# Refining an antibody Fv against holo-[acyl-carrier-protein] synthase

The starting design is an antibody Fv modelled against a largely helical face of holo-[acyl-carrier-protein] synthase from Eubacteriales. All structures and changes in binding described here come from computation, not experiment.

Target: MIGVDMVEIERIKKLIEKNERFIERNFSEKERILFREKANPLQSISANFAGKEAVSKVFGTGIRGFNLNDISIERDDLGKPIVVLYNGALEQARRQRIQRVELSLSHTSEHAIAFAIAIFETT

Starting design: VH: QVQLVQSGAEVKKPGASVKVSCKASGYDITLDLIHWVRQAPGQGLEWMGEILPLLGFTNYNEKFNTRVTMTRDTSTSTVYMELSSLRSEDTAVYYCVLGAGSRSSSAFDYWGQGTTVTVSS VL: DIQLTQSPSFLSASVGDRVTITCSASTSVKYVEWYQQKPGKAPKLLIYTTSNLQSGVPSRFSGSGSGTEFTLTISSLQPEDFATYYCHQDSSKSATFGQGTKLEIK

Co-folded model of the target and the binder:
């Protein structure tokens, strides 16, 4: 299953500016550490938002039975995005026999885009 | 001139579902989170969850996570809260709330008029 | 989850009294909000971000505190102040309210 999402960075900026606790509530601790390490985290925040939406579309159920911070968009040592699922999101993936979700992120100055694909269990 | 207008009172049987609407006027709901708070008769306030209308993302109180669904229709400036598998303890007034202040969405300065949901067996 | 415990749960006072309501958090929180609710009505925001007075709220209301202990003070109680008061925090994954303090006329 495939999910695609795109977000306008300026709208994410306005949302963050009005909602001081929004980052703390909707992003995992590892994601928040990633953002604090950047001088200008807005593109990374926007890309991770698009990533969470794309991953939720892979499930096909929308965001039901889990919270947004249960989908953690992290980076490996080379900067490649890694999807880590927790709690209800992990349980949803297990019910659908999804082994993992692969993710690609990109952006312009105005938009962030995410592409997610499920890798299913084989036996 | 921000106003939140909710759908009317509901009477339900145990096991049914209820869907409450909340229409905003005088405000662009895509700029903020919209929350749902309930209050059982003679009881305190209980936060149920929030929705980000811009993207449709939700964050639910764990107590309700398996039974609550929040949705939106940005074209009509409306959000919805649906609570399934109703029990008598779900009898309450349900409020949609908005923090329209420039600094914090957690400071709930606009409340809907409330929707009374009665669950009787 | 962060638990908020208000003290006292019930308070009887006279017009003109100075009233203090305490909100204790089970772990440190950044800010609390205070709300006033009268019977049959939705809550009304009084104080946001611990100490900031909401527009249209009389200056006899004030908020203070930090960490795990927060207070709402009414410097000279008026007849319209008899209501139930709630503290609220939003620094965890779930927002929480205190159990409420009912303030009645003596």
């Amino acid at each position: 299953m495939i999910g695609v999402d795109m977000v306008e960075i300026e709208r994410i900026k306005k949302l963050i500016e009005k909602n001081e606790r929004f980052i703390e509530r909707n992003f995992s601790e590892k994601e928040r550490i990633l953002f604090r390490e950047k001088a200008n985290p807005l593109q990374s925040i926007s890309a991770n938002f698009a990533g969470k939406e794309a991953v939720s579309k892979v499930f096909g159920t929308g965001i039901r039975g889990f919270n947004l911070n249960d989908i953690s968009i992290e980076r490996d040592d080379l900067g490649k995005p890694i999807v880590v699922l927790y709690n209800g999101a992990l349980e949803q993936a297990r019910r659908q026999r999804i082994q993992r979700v692969e993710l690609s992120l990109s952006h312009t100055s105005e938009h962030a885009i995410a592409f997610a694909i499920a890798i299913f269990e084989t036996t | 001139q921000v106003q939140l207008v909710q759908s009317g009172a509901e009477v339900k049987k145990p096991g049914a579902s209820v869907k409450v609407s909340c229409k905003a006027s005088g405000y662009d709901i895509t700029l903020d989170l919209i929350h749902w708070v309930r209050q059982a008769p003679g009881q305190g306030l209980e936060w149920m969850g929030e929705i980000l209308p811009l993207l449709g993302f939700t964050n639910y109180n764990e107590k309700f996570n398996t039974r609550v669904t929040m949705t939106r229709d940005t074209s009509t400036s409306t959000v919805y809260m649906e609570l399934s598998s109703l029990r008598s303890e779900d009898t309450a007034v349900y409020y949609c709330v908005l923090g329209a202040g420039s600094r914090s969405s957690s400071a709930f300065d606009y409340w809907g008029q409330g929707t009374t949901v009665t669950v009787s067996s | 989850d962060i638990q908020l415990t208000q003290s006292p749960s019930f308070l009887s006072a006279s017009v003109g009294d100075r009233v203090t309501i305490t909100c204790s958090a089970s772990t440190s929180v950044k800010y609390v909000e205070w709300y006033q609710q009268k019977p049959g009505k939705a809550p009304k925001l009084l104080i946001y971000t611990t100490s900031n007075l909401q527009s249209g709220v009389p200056s006899r209301f004030s908020g203070s505190g930090s960490g795990t202990e927060f207070t709402l003070t009414i410097s000279s109680l008026q007849p319209e102040d008899f209501a139930t008061y709630y503290c609220h925090q939003d620094s965890s994954k779930s927002a929480t309210f205190g159990q409420g303090t009912k303030l009645e006329i003596k």

Numbering runs sequentially along each chain. H: and L: mark the heavy and light chains, and target residues have no prefix.

In CDR-H2, H:Leu52, H:Leu55 and H:Phe57 cover a hydrophobic patch formed by Val7, Leu15, Phe22, Phe49 and Leu68. H:Glu50 and L:Asp90 form salt bridges with Arg25, while CDR-H3 hydrogen-bonds to Lys18, Asn19 and Arg21. This is the initial working design, which is replaced only when a mutant outranks it.

## H:D28I/H:T58E

H:Asp28 in CDR-H1 grazes Arg11, and H:Thr58 in CDR-H2 grazes Ile63 and Asn67. The mutant ranks lower. It cannot be placed reliably on the target, so contacts offer no explanation.

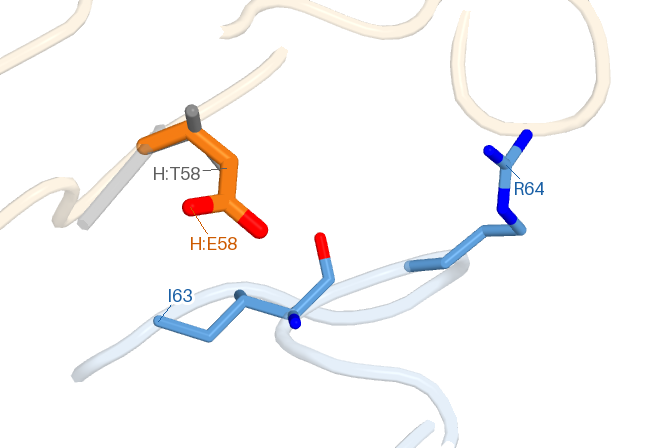
H:T58E is overlaid on the earlier pose near Ile63 and Arg64, with the old side chain gray, the new one orange and target residues blue. Only one of the repeated predictions is pictured each time, with dashes for its possible hydrogen bonds; some don't hold up in repeat predictions, and the text doesn't count them.

## H:L55V/L:S91Q

H:Leu55 rests against Val7 and Phe49, while L:Ser91 in CDR-L3 brushes Arg21 and Glu24. Predicted binding is essentially unchanged. Valine keeps Phe49 and trades Val7 for Glu53, and glutamine stays peripheral, suggesting that a smaller hydrophobic residue can serve at H:55.

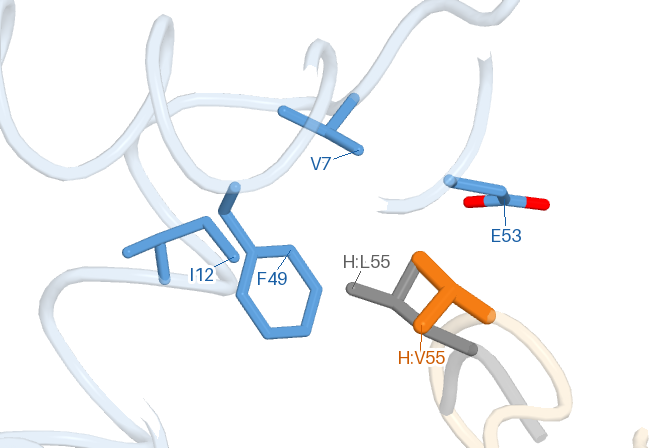
H:L55V is shown with Val7, Ile12, Phe49 and Glu53.

## H:L33Y/H:S104P

H:Leu33 in CDR-H1 just reaches Asn19, and H:Ser104 in CDR-H3 skims Lys18 and Glu20. The calculation favors this pair, which becomes the working design. Tyrosine hydrogen-bonds to Asn26, and L:Tyr31 gains a bond to Glu20. Tyrosine's reach and hydroxyl plausibly suit this polar spot, although proline, which only grazes Glu20, may help by stiffening its loop.

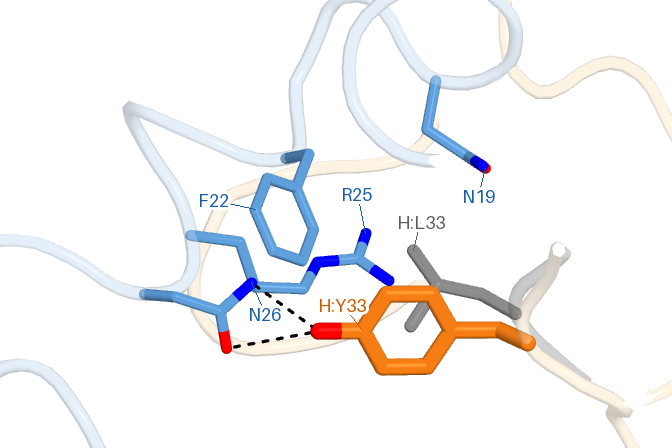
H:L33Y is shown with Asn19, Phe22, Arg25 and Asn26.

## H:L52F/H:G101S

H:Leu52 lies against Leu15 and Phe49, and H:Gly101 in CDR-H3 brushes Lys18. By the model, the mutant is less likely to bind. Both new residues keep those partners, but H:Leu31 loses Lys14 and H:Leu54 loses Arg11. The larger ring may displace its neighbors, though serine could also be responsible.

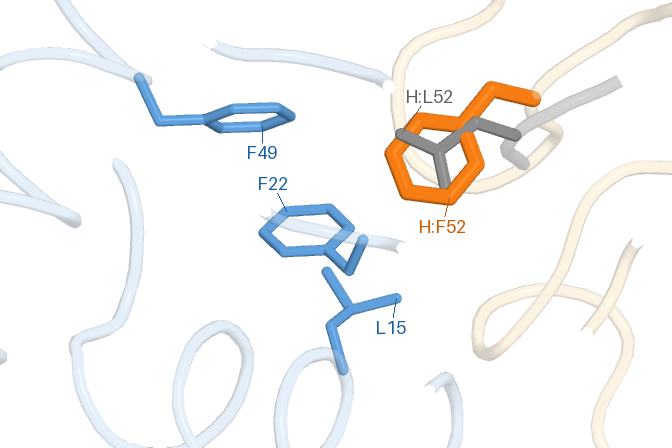
H:L52F appears beside Leu15, Phe22 and Phe49.

## H:Y33L/L:D90E

H:Tyr33 bonds to Asn26, while L:Asp90 in CDR-L3 pairs with Arg25 and makes a backbone hydrogen bond with Arg21. Binding is predicted to weaken. Glutamate preserves both interactions, whereas leucine gives up Asn26, making the lost tyrosine the likelier cause.

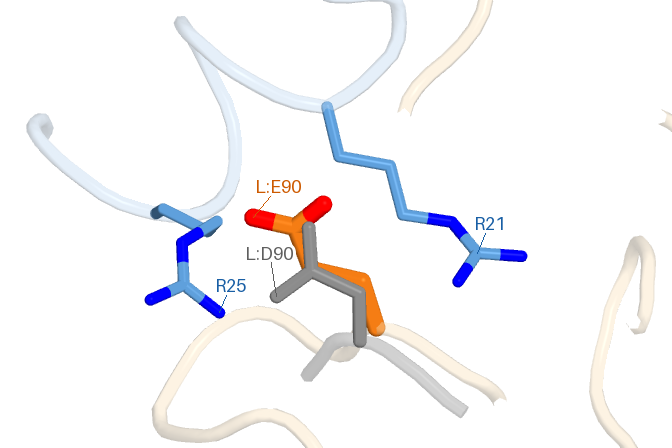
L:D90E appears beside Arg21 and Arg25.

## H:L52E/H:L54I

H:Leu52 contacts Leu15 and Phe49, and nearby H:Leu54 leans on Arg11. The ranking holds about level. In a shifted pose, glutamate retains Leu15 and forms a salt bridge with Arg11, which isoleucine also contacts. H:Asp28 loses its own bridge to Arg11, so gain and loss may cancel.

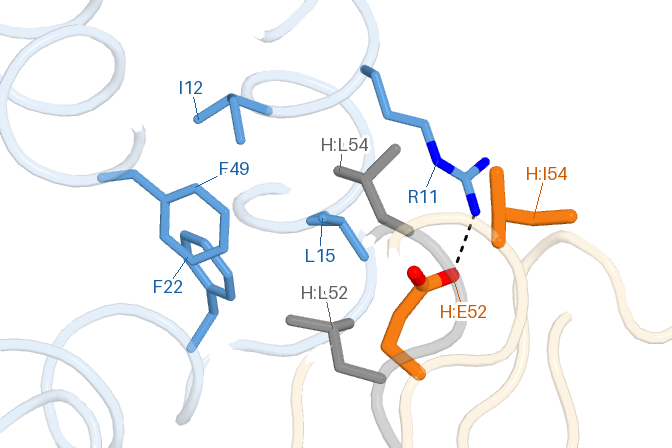
H:L52E/H:L54I is shown with Arg11, Ile12, Leu15, Phe22 and Phe49.

## H:S106G

In the working design, H:Ser106 of CDR-H3 has no consistent partner. The calculation has no clear preference between the two residues. Glycine only brushes Arg21, suggesting that the serine side chain contributes little here.

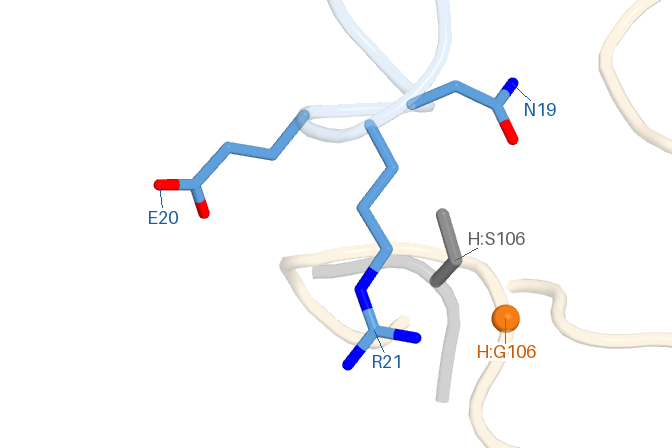
H:S106G is drawn with Asn19, Glu20 and Arg21.

## L:S91Y

L:Ser91 sits at the fringe of Arg21 and Arg25. The mutant is about as likely to bind, by the model. Tyrosine merely skims Arg21 and Glu24, apparently finding nowhere to bury its ring.

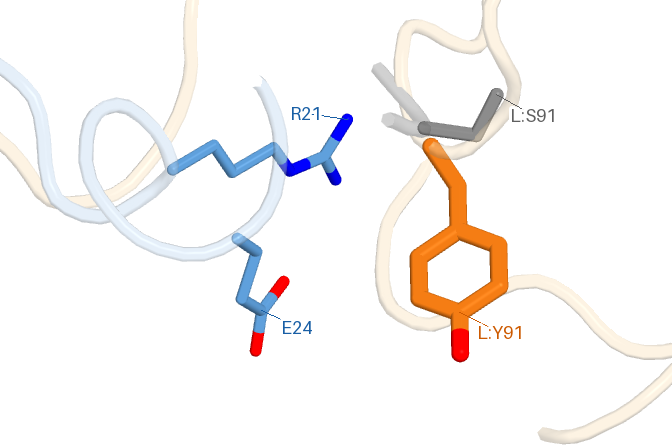
L:S91Y is drawn with Arg21 and Glu24.

## H:F57L/H:G101A

H:Phe57 rests on Glu53 and Leu68, while H:Gly101 hardly reaches Lys18. This mutant is predicted to bind more tightly and is carried forward. Leucine contacts Phe49 and Leu68, alanine settles against Lys18 and Asn19, and H:Leu31 gains Leu15, Lys18 and Asn19. Leucine may fit the hydrophobic patch better, and alanine's methyl group may fill a gap, but their contributions cannot be separated.

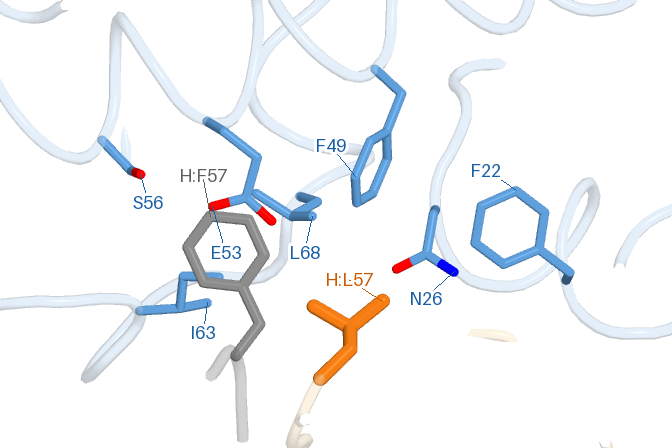
H:F57L is shown among target residues including Phe22, Phe49, Glu53 and Leu68.

## H:Y33L/H:A101G

H:Tyr33 now lies against Asn19 and Arg25 as well as bonding to Asn26, and H:Ala101 contacts Lys18 and Asn19. The double reversion ranks far lower. The pose shifts, with leucine meeting Phe22, glycine making a backbone hydrogen bond with Lys18, and H:Leu31 losing its recent gains. Together, tyrosine and alanine probably help seat the loops around Asn19.

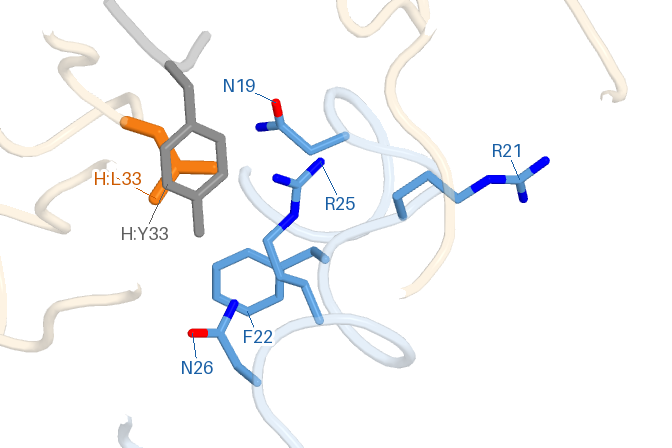
H:Y33L is shown with Asn19, Arg21, Phe22, Arg25 and Asn26.

## H:L55P

H:Leu55 nestles among Leu15, Phe22 and Phe49. Proline is disfavored by the calculation. It only grazes Glu53, and H:Leu31 again loses contacts. Withdrawal from the hydrophobic patch is the likely cost, perhaps compounded by proline's restricted backbone.

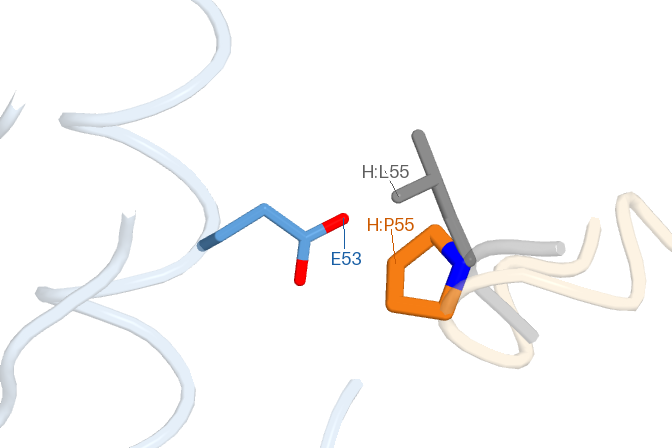
H:L55P appears near Glu53, with the old binder overlaid on the new pose.

## H:E50Y/L:K93D

H:Glu50 forms a salt bridge with Arg25, while L:Lys93 in CDR-L3 lightly touches Arg25, Asn69 and Asp70. The model finds this mutant far less likely to bind. No dependable pose emerges. Removing the bridge and placing a negative charge near Asp70 are both plausible causes.

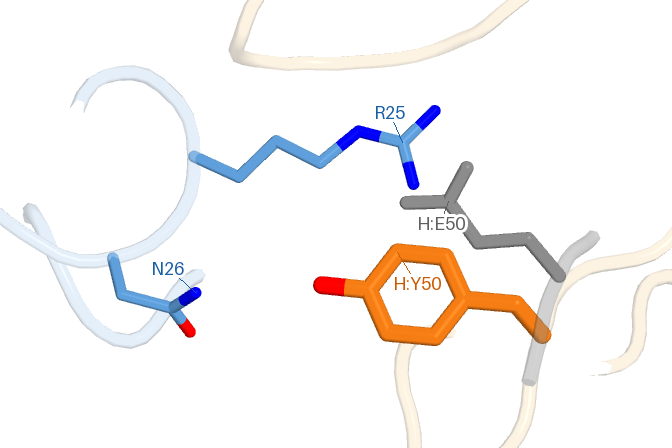
H:E50Y is drawn with Arg25 and Asn26.

## H:A100L/H:S106G

Within CDR-H3, H:Ala100 has no stable contact, and H:Ser106 skims Arg21 and Arg25. The pair ranks higher and joins the working design. Both new residues only brush Arg21, but H:Ser105 gains a backbone hydrogen bond with it, suggesting a change in loop shape. H:S106G alone was neutral in an earlier background, so leucine or the combination may be responsible.

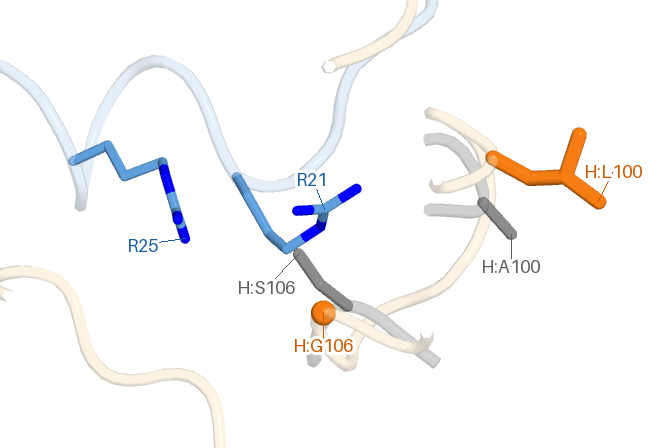
H:A100L/H:S106G appears beside Arg21 and Arg25.

## H:L100R/H:S105R

H:Leu100 grazes Arg21, with which H:Ser105 shares a backbone hydrogen bond. The mutant is predicted to bind more weakly. H:Arg100 finds no lasting partner, and H:Arg105 pairs with Glu24 but lies close to Arg21. Repulsion between like charges may outweigh the new salt bridge.

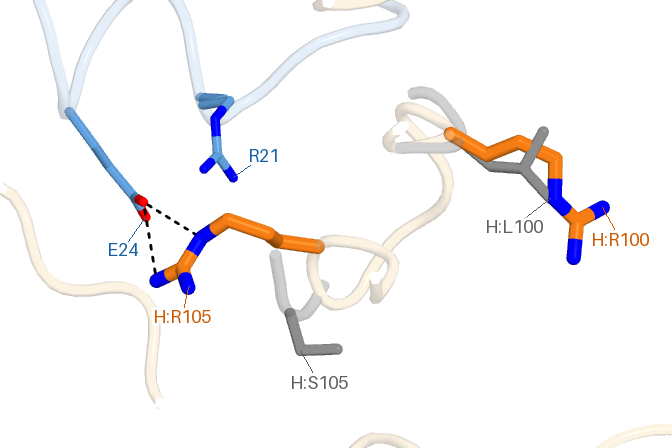
H:L100R/H:S105R appears near Arg21 and Glu24, with the old binder overlaid on the new pose.

## H:L52G/L:S91N

H:Leu52 covers Leu15 and Phe22, whereas L:Ser91 just reaches Arg25. The calculation strongly disfavors this pair and yields no reliable placement. Since L:91 tolerated other substitutions, losing the leucine side chain from the hydrophobic patch is the likelier explanation.

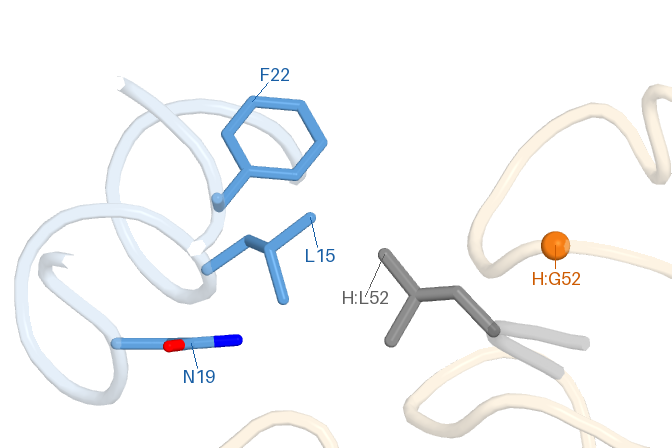
H:L52G is shown with Leu15, Asn19 and Phe22.

## H:G99S

H:Gly99 in CDR-H3 makes only glancing contact with Arg21. Serine makes binding more likely, by the model, and is kept. It hydrogen-bonds to Arg21 and adds a backbone bond with the same residue, while H:Leu31 gains Lys14. A small hydroxyl side chain seems well suited to holding this arginine.

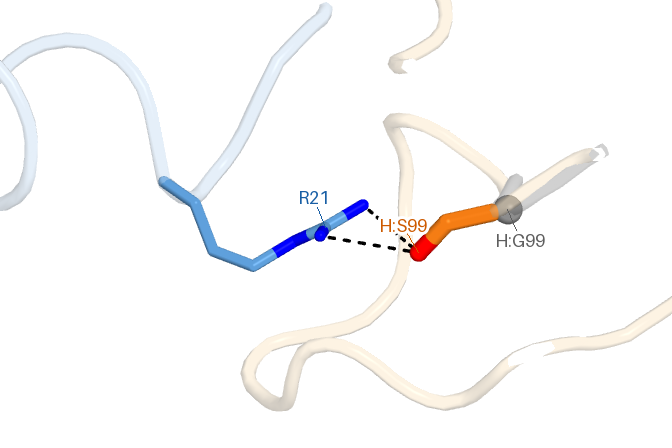
H:G99S is drawn with Arg21.

## H:L55M/H:G106I

H:Leu55 contacts Arg11, Leu15, Phe22 and Phe49, and H:Gly106 brushes Arg21. Predicted binding is much weaker. Methionine retains only Leu15 and Phe49. Isoleucine presses against Arg21 and Arg25, but H:Ala101 loses its backbone bond to Glu20. Poorer coverage of the patch, crowding of CDR-H3, or both could explain the drop.

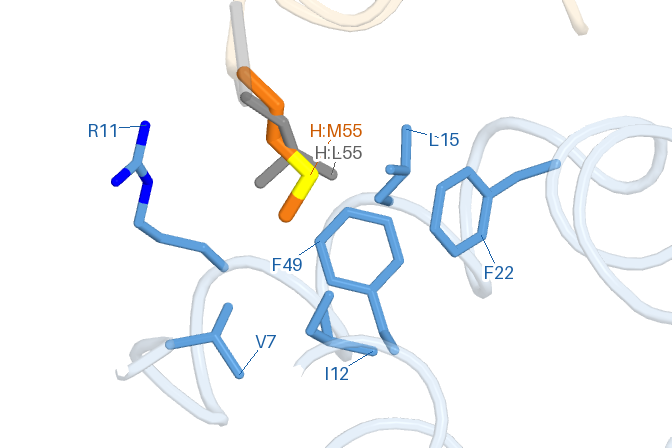
H:L55M is shown with Val7, Arg11, Ile12, Leu15, Phe22 and Phe49.

## The final design: H:L33Y/H:F57L/H:G99S/H:A100L/H:G101A/H:S104P/H:S106G

The best design overall carries these heavy-chain mutations, ranks far higher than the start and has a confidently predicted interface.

Final design: VH: QVQLVQSGAEVKKPGASVKVSCKASGYDITLDYIHWVRQAPGQGLEWMGEILPLLGLTNYNEKFNTRVTMTRDTSTSTVYMELSSLRSEDTAVYYCVLSLASRPSGAFDYWGQGTTVTVSS VL: DIQLTQSPSFLSASVGDRVTITCSASTSVKYVEWYQQKPGKAPKLLIYTTSNLQSGVPSRFSGSGSGTEFTLTISSLQPEDFATYYCHQDSSKSATFGQGTKLEIK

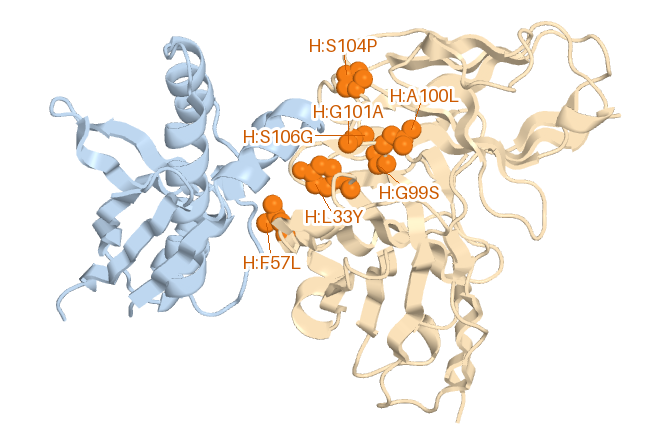
The final complex shows the target in pale blue, the binder in pale orange and the mutated side chains as orange spheres.

## What this target wants from a binder

The predictions favor aliphatic side chains over Leu15, Phe22, Phe49 and Leu68, supplied by leucines at H:31, H:52, H:54, H:55 and H:57. There is some latitude, since pairs containing H:Val55, or H:Glu52 with H:Ile54, rank level.

Around Arg21 and Arg25, they favor acidic and hydrogen-bonding partners. H:Glu50 and L:Asp90 provide salt bridges, H:Ser99 holds Arg21, and H:Tyr33 lies against both arginines while reaching Asn26. CDR-H3 works largely through backbone bonds, with small residues at H:101 and H:106. Farther out, the heavy-chain framework engages Arg64, and L:Lys93 pairs with Asp70.

The predictions disfavor proline at H:55. On the less direct evidence of paired mutations, they also argue against glycine or phenylalanine at H:52, losing H:Tyr33 or H:Glu50, an acid at L:93, bulk at H:106, and added positive charge beside Arg21.